The target is an acylphosphatase from a Chloroflexota bacterium, possibly one domain of a larger protein.

Target sequence: MKIVSILINGKVQGVGFRAFVLGCANSRGLIGWVKNLRDGRVNIVAGGSEHDLDVFLAAVKSGPPGSKVNHIIVDEVQYDERLNNGLQNFVVVGR

The site is mostly β-strand. It combines nonpolar side chains (L7, I72, I73, V74) with polar and charged ones (R41, H71, D75, E76), and a helix beside it carries E50 and D54. The binder is an antibody Fv with a heavy chain (HC) and a light chain (LC), each numbered sequentially. Residues without a chain label are the target's.

Starting design: VH: EVQLVESGGGLVQPGGSLRLSCAASGFSVSKYAMSWVRQAPGKGLEWVASINLDGGKTDYADSVKGRFTISADTSKNTAYLQMNSLRAEDTAVYYCARSYELRSPFLLWGQGTLVTVSS VL: DIQMTQSPSSLSASVGDRVTITCRASQDISINLAWYQQKPGKAPKLLIYSADFLRSGVPSRFSGSGSGTDFTLTISSLQPEDFATYYCQQGEKTPLTFGQGTKVEIK

The two are predicted to dock like this:
Amino acid sequence: MKIVSILINGKVQGVGFRAFVLGCANSRGLIGWVKNLRDGRVNIVAGGSEHDLDVFLAAVKSGPPGSKVNHIIVDEVQYDERLNNGLQNFVVVGR
Amino acid sequence: EVQLVESGGGLVQPGGSLRLSCAASGFSVSKYAMSWVRQAPGKGLEWVASINLDGGKTDYADSVKGRFTISADTSKNTAYLQMNSLRAEDTAVYYCARSYELRSPFLLWGQGTLVTVSS
Amino acid sequence: DIQMTQSPSSLSASVGDRVTITCRASQDISINLAWYQQKPGKAPKLLIYSADFLRSGVPSRFSGSGSGTDFTLTISSLQPEDFATYYCQQGEKTPLTFGQGTKVEIK
Repeated sequence: MKIVSILINGKVQGVGFRAFVLGCANSRGLIGWVKNLRDGRVNIVAGGSEHDLDVFLAAVKSGPPGSKVNHIIVDEVQYDERLNNGLQNFVVVGR
Repeated sequence: EVQLVESGGGLVQPGGSLRLSCAASGFSVSKYAMSWVRQAPGKGLEWVASINLDGGKTDYADSVKGRFTISADTSKNTAYLQMNSLRAEDTAVYYCARSYELRSPFLLWGQGTLVTVSS
Repeated sequence: DIQMTQSPSSLSASVGDRVTITCRASQDISINLAWYQQKPGKAPKLLIYSADFLRSGVPSRFSGSGSGTDFTLTISSLQPEDFATYYCQQGEKTPLTFGQGTKVEIK
């Protein structure tokens, strides 16, 4: 299982972005989470196969209607607290 | 294991040529942007060139345009820097680096290879 | 081209000190700034990206702040392994450019 941390800047809050991410993650069977940051960015952690993550990332770069992804940073990580503590699905963190 | 290993550095006369190689393992170079960043002895970091095969885009620092060519061979999972018309100011350690896309930060670096341009 | 100016160029500090390094861009780069640490004879290592996002595995004593043109890297309590040279780098547009570096030395 590969884990990626994703940080997204742009018009990505208040546009249904987290719900879109959840749908994309569920369609690939990914585990992880997505949250809004207080400064307007979106942070995602996703775990799955390299192929499923590649498909997911392509979808996330497009975003839902009304969004605009200006910058996306993807980092491979070895640890995430929620995933390492047994998270088995993909969740939206916060409201 | 995910890593980058540079090779091909050495001593060369002004006006000469060298080709640097950056062998990647643990990932496919076709999925990322590959870059060369150099550091002259005792100096700071300077971006040299980048290639993203997904989209076929290359870009170069003005100081090397027309003299250096970045390329990649996906069958060998290797990026290259062809350096022609070398000058003394090209003397540096040359690092290969990987980023997610052309303007993303450099998350993975090789160990560097030294190029010395001297008469 | 976007020029990146770091200050100071070097500093001496003791273990436990709070260290602050600044980086100024010649034009607005939004939050598209990264910080790297480099030890002698080694490749740079990414610490922080997007101005303030700490890379996984980097100690929490490192923090970043800023947007637009003015950025700061802070080490809240300097440790022996933190003596290194630090570089900022803008990712707003090519040519990608680095600051001149800040050498942090033991006092």

All structures and effects here come from a prediction model, and real binding may differ. Each variant is built on the incumbent, the best design so far, and compared with it.

The first variant swaps L to I at HC position 107, in CDR-H3. Predicted affinity decreases. Both side chains rest against D75, so the contacts do not explain the drop, and leucine stays.

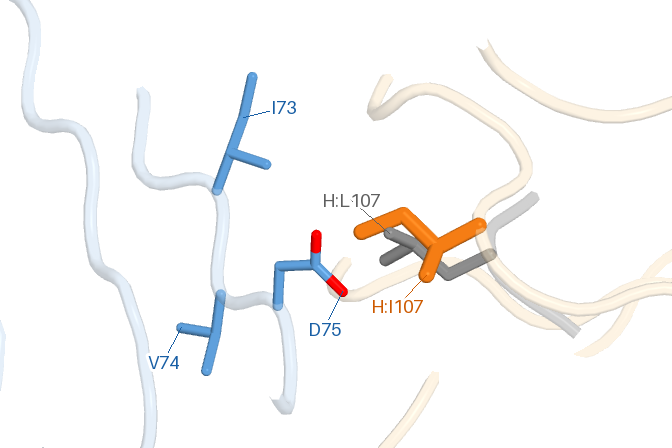
L to I at HC position 107 near I73, V74 and D75, with the old side chain gray, the new one orange and target residues blue. Dashes in these pictures mark polar contacts in a single prediction; only those that persist from model to model count as bonds in the text.

Y to S at LC position 49, a framework position, scores far below the incumbent. The tyrosine lies against L7 and I73, and with serine the model finds no reliable binding arrangement. A side chain this small probably leaves the nonpolar patch uncovered.

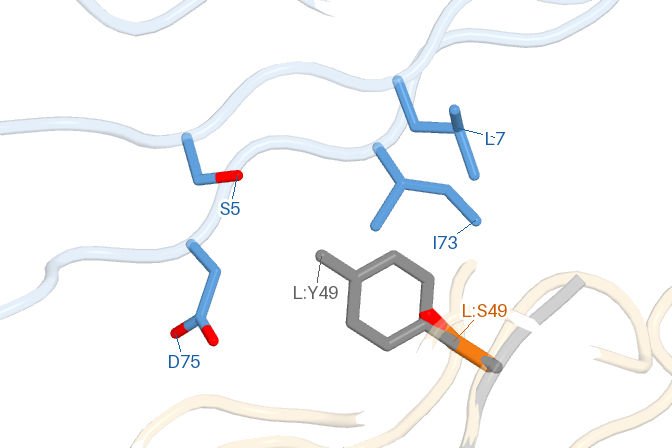
S at LC position 49, laid onto the incumbent's pose, with L7, I73 and D75.

Next, Y to W at LC position 49 comes with L to E at HC position 107. The pair is computed to be highly unfavorable, and the Fv no longer docks convincingly. Tryptophan may be too bulky over L7 and I73, or glutamate may repel D75; this variant cannot separate the two.

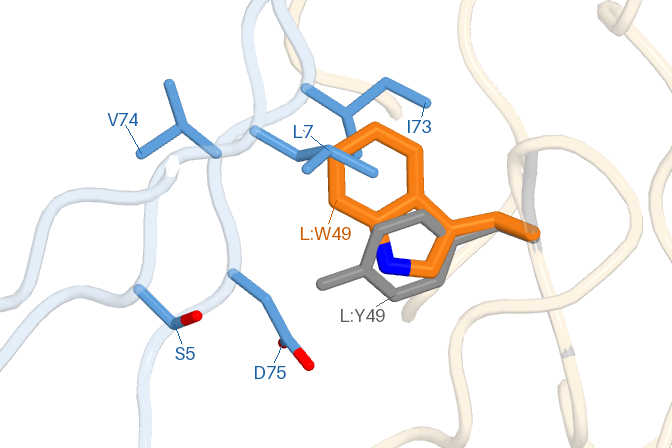
W at LC position 49, overlaid on the incumbent's pose, with L7, I73 and D75.

With Y to L at LC position 49 alone, predicted affinity falls sharply. Again no dependable complex forms. Leucine is hydrophobic, so the L7 and I73 patch seems to need something more specific, perhaps tyrosine's flat ring and reach.

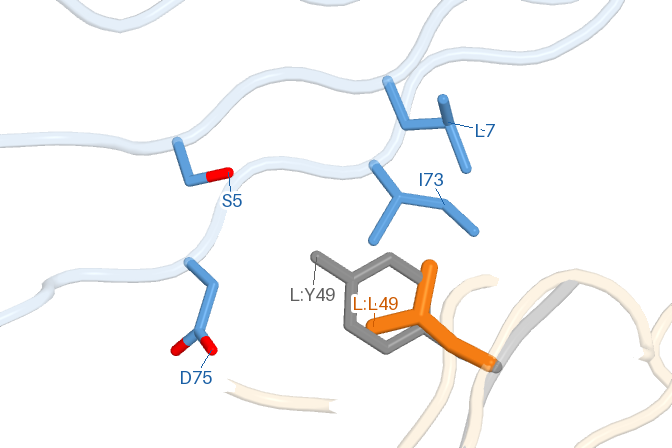
L at LC position 49, placed in the incumbent's pose, with L7, I73 and D75.

I to Y at LC position 31 (CDR-L1), together with G to D at LC position 91 (CDR-L3), scores above the incumbent and replaces it. The isoleucine touched R41, while the ring covers D39 as well. The glycine only grazed H71, whereas the aspartate hydrogen-bonds to it through a backbone contact. HC R103 also settles against H71, bonding to it and to the N70 backbone, though LC R55 stops packing against D75. Either swap could be responsible.

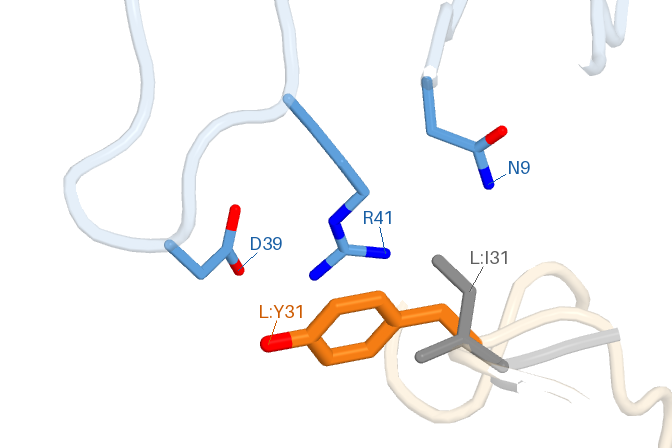
I to Y at LC position 31, with N9, D39 and R41.

Three LC swaps follow: S to P at position 30, S to Y at position 50 (CDR-L2) and D to S at position 91. By the model, this variant is much less likely to bind. The tyrosine spreads over L7, N9, R41 and I73 and bonds to N9, but the serine's hydrogen bonds to R41 disappear. LC positions 30 and 91 lose their hold on the target, as does HC R103. The added packing apparently cannot repay the lost polar contacts.

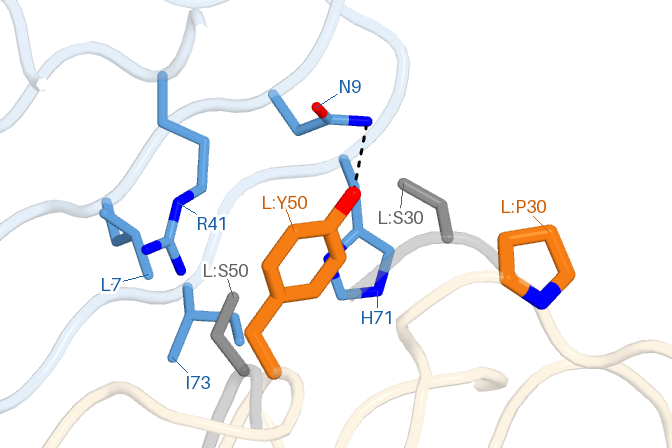
S to Y at LC position 50 and S to P at LC position 30, with L7, N9, R41 and H71.

Y to F at LC position 31 increases predicted affinity, giving a new incumbent. Both rings lie against D39 and R41. The hydroxyl made no hydrogen bond to the target, so removing it may spare the cost of partly burying a polar group.

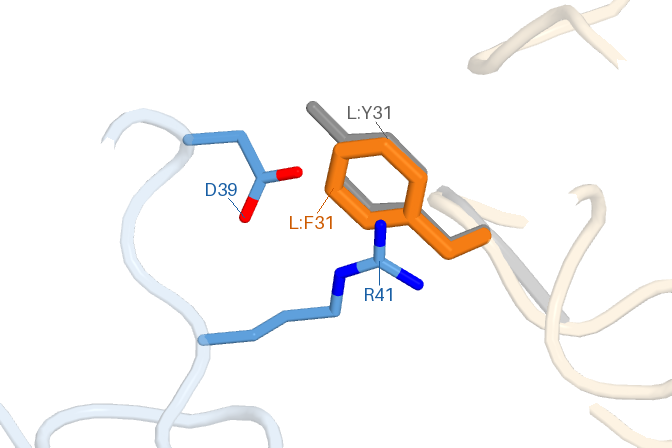
Y to F at LC position 31, with D39 and R41.

S to T at LC position 50 is computed to be strongly unfavorable. Threonine keeps the bonds to R41 and the contact with L7, and adds I73. However, LC N32 loses its bond to N9, and LC F53 comes away from L37 and R41. The extra methyl group may push neighboring residues out of place.

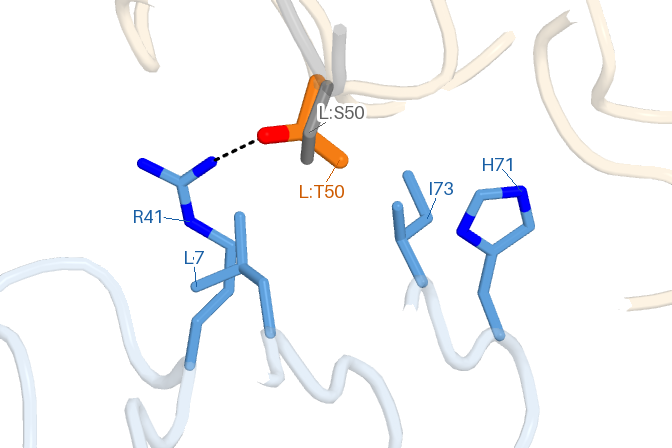
S to T at LC position 50, with L7, R41 and I73.

The next variant combines F to W at LC position 31, S to K at LC position 50 and D to Q at LC position 52. It scores far below the incumbent, with no trustworthy pose. All three original residues contact R41. Removing the LC D52 salt bridge while placing lysine near that arginine plausibly turns attraction into repulsion.

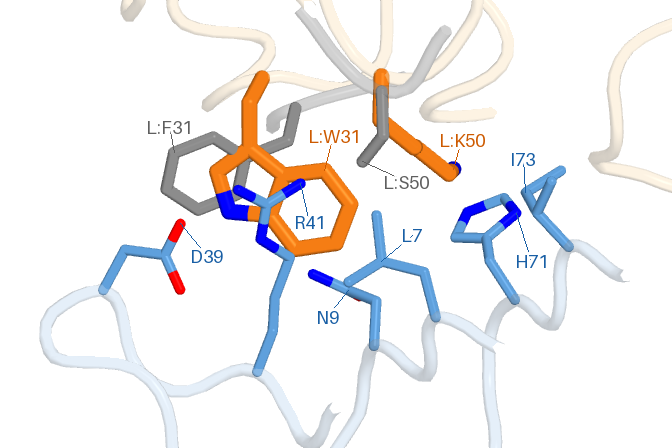
S to K at LC position 50 and F to W at LC position 31, with L7, D39 and R41.

E to L at HC position 101 (CDR-H3), F to L at LC position 31 and D to G at LC position 91 together cause a large decrease in predicted affinity. The model cannot place the Fv with confidence. The glutamate only brushed K61 and I72, but the other swaps remove the ring against R41 and the aspartate at H71, so the cause remains unresolved.

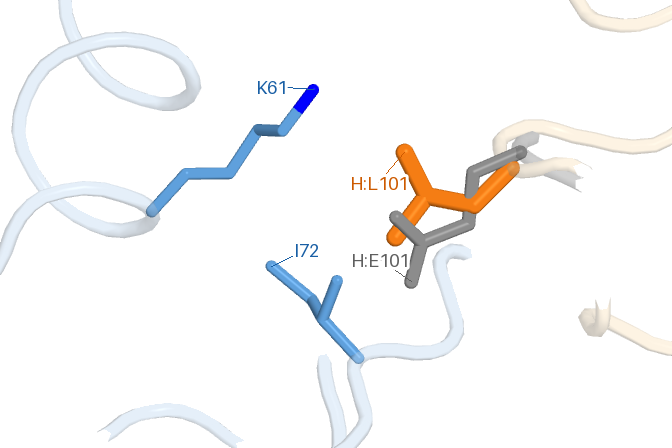
L at HC position 101, laid onto the incumbent's pose, with K61 and I72.

S to R at LC position 30 makes binding less likely, by the model. The serine lightly touched N9, and the arginine leans on N70 instead. HC E101 also gains a salt bridge with K61. These contacts offer no clear reason for the loss.

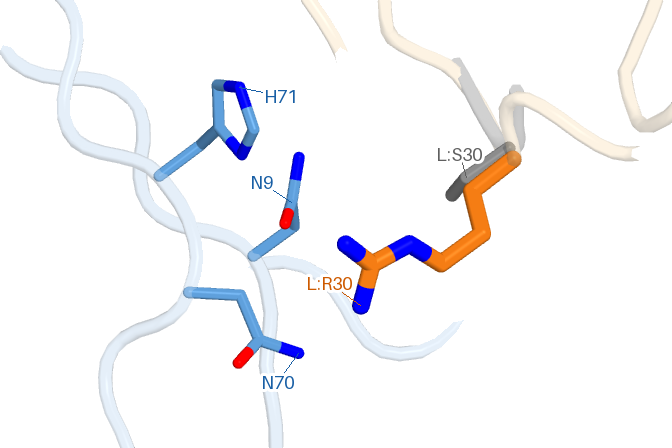
S to R at LC position 30, with N9, N70 and H71.

S to N at HC position 104, in CDR-H3, is computed to be favorable and is carried forward. The serine skimmed H71, I72 and I73, while the longer asparagine hydrogen-bonds to the I72 backbone. An amide suits the exposed backbone groups of a strand, which may explain the gain. The bridge from HC E101 to K61 appears here too.

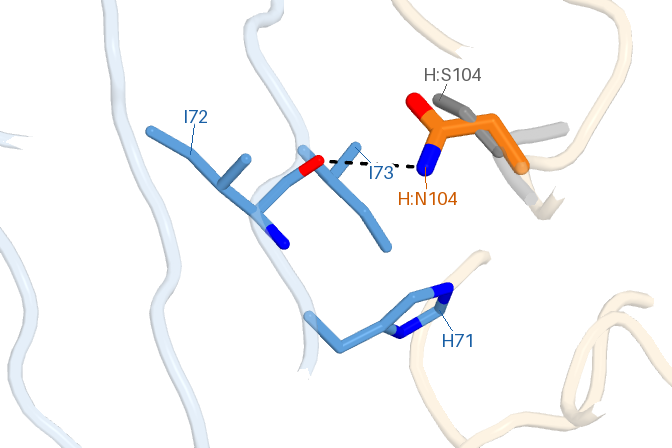
S to N at HC position 104, with H71, I72 and I73.

A variant with Y to L at HC position 100, L to K at HC position 107 and S to W at LC position 56 scores below the incumbent. The lysine trades D75 packing for a bond to the V74 backbone, and the tryptophan extends from V77 to Q78 and Y79. But where HC Y100 covered L57, K61, I72 and V74, leucine reaches only V74. That shrinkage may outweigh the additions.

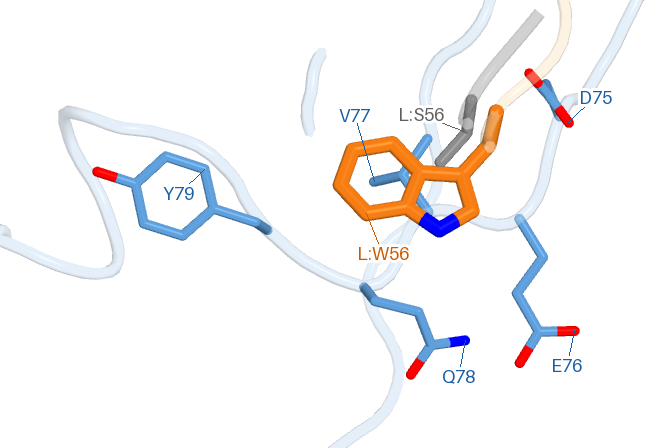
S to W at LC position 56, with D75, V77, Q78 and Y79.

Y to R at HC position 100, Y to H at LC position 49 and S to K at LC position 50 lower predicted affinity steeply. No credible pose remains. Both tyrosines leave largely nonpolar patches, and positive charges arrive near K61 and R41; any of these could contribute.

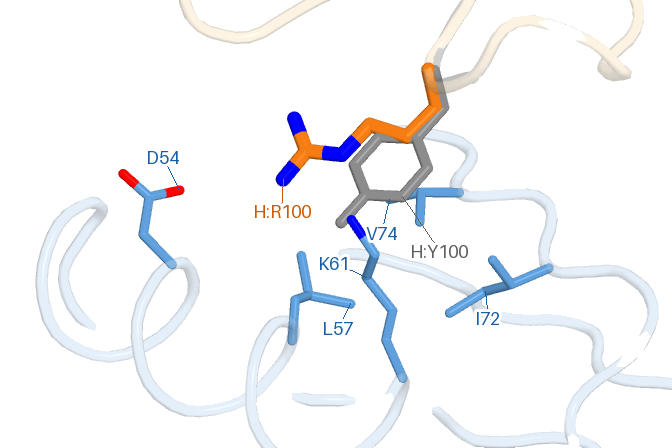
R at HC position 100, overlaid on the incumbent's pose, with L57, K61, I72 and V74.

For S to V at LC position 50, the computed effect is unfavorable. Valine keeps the L7 contact and the backbone hydrogen bond with R41, but has no hydroxyl to bond with. LC F31 lifts off D39 and R41, and HC Y100 leaves L57. As with threonine, a branched side chain seems to disturb the surrounding fit.

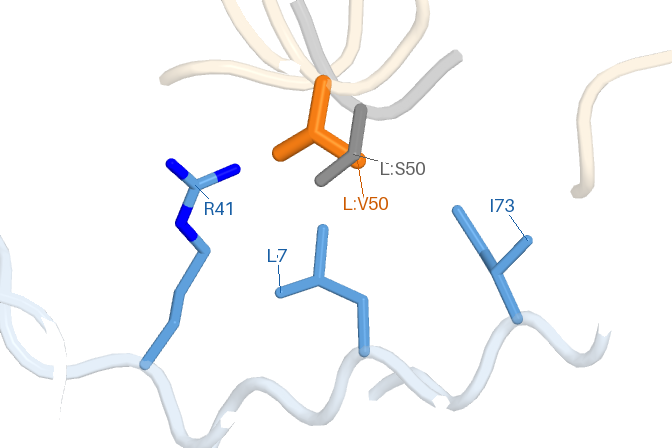
S to V at LC position 50, with L7, R41 and I73.

Y to K at HC position 32 (CDR-H1), N to G at LC position 32 and E to D at LC position 92 raise predicted affinity, and this variant becomes the incumbent. The tyrosine hardly met K2. The lysine, although close to that like charge, takes over the salt bridges to E50 and D54 from HC K31. HC R98 pairs with E76, and HC Y100 gains V4 while leaving K61. The glycine gives up bonds to N9 and H71, and the aspartate only grazes H71. Better charge pairing is a plausible cause, but no swap is isolated.

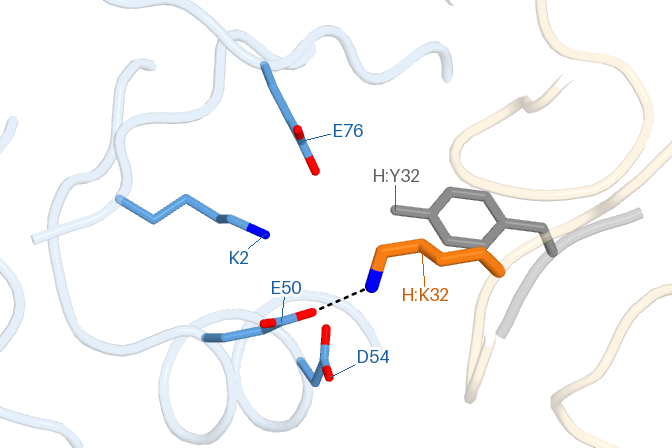
Y to K at HC position 32, with K2, E50, D54 and E76.

F to Y at LC position 53 (CDR-L2), with D to E at LC position 91, scores below the incumbent. The ring stays against L7, L37 and N43 and adds a bond to N43. The glutamate keeps the H71 bond and reaches I73. The added contacts leave the decrease unexplained.

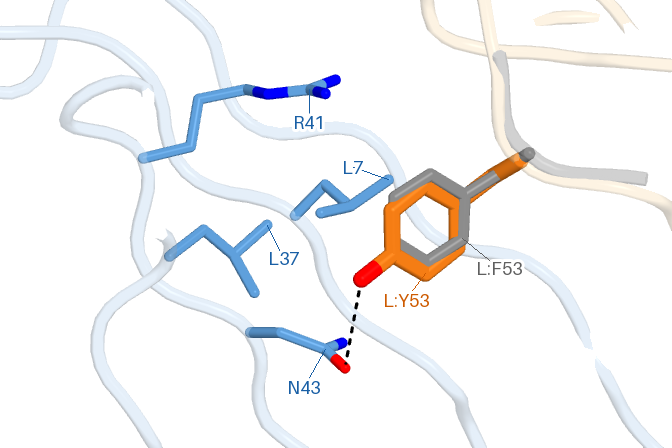
F to Y at LC position 53, with L7, L37 and N43.

The best design overall carries HC K32 and N104 with LC F31, G32, D91 and D92. It scores far above the start, and its predicted interface is confident.

Final design: VH: EVQLVESGGGLVQPGGSLRLSCAASGFSVSKKAMSWVRQAPGKGLEWVASINLDGGKTDYADSVKGRFTISADTSKNTAYLQMNSLRAEDTAVYYCARSYELRNPFLLWGQGTLVTVSS VL: DIQMTQSPSSLSASVGDRVTITCRASQDISFGLAWYQQKPGKAPKLLIYSADFLRSGVPSRFSGSGSGTDFTLTISSLQPEDFATYYCQQDDKTPLTFGQGTKVEIK

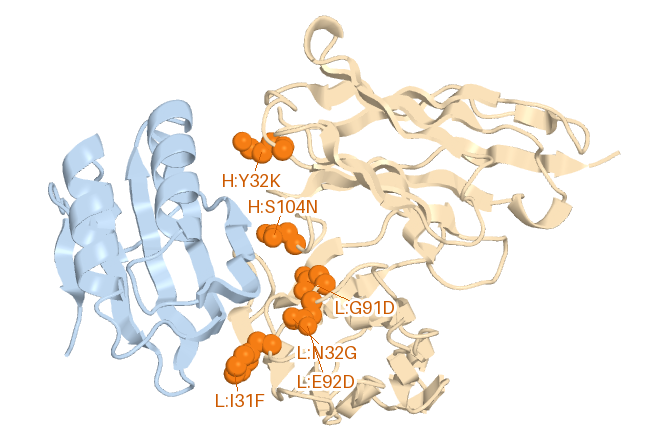
The final complex, with the target pale blue, the binder pale orange and side chains that differ from the start as orange spheres.

For this target, the predictions favor aromatic rings over the exposed sheet: LC Y49 on L7 and I73, LC F53 on L7 and L37, LC F31 on D39 and R41, and HC Y100 on V4, L57 and V74. They favor a small serine at LC position 50, bonding to R41, and leucine over isoleucine at HC position 107. Along the strand from N70 to V74, the preferred design offers hydrogen bonds from HC N104, HC R103 and LC D91. It also matches charges, pairing HC K32 with E50 and D54, HC R98 with E76, HC E101 with K61, LC D52 with R41 and LC R55 with D75, though these pairs are not tested singly.

The predictions argue against replacing LC Y49, enlarging or branching LC S50, and putting arginine at LC position 30. Variants that remove HC Y100 or bring lysine near R41 also fare poorly, although always alongside other swaps. Extra contacts alone do not ensure higher predicted affinity, especially when existing ones are displaced.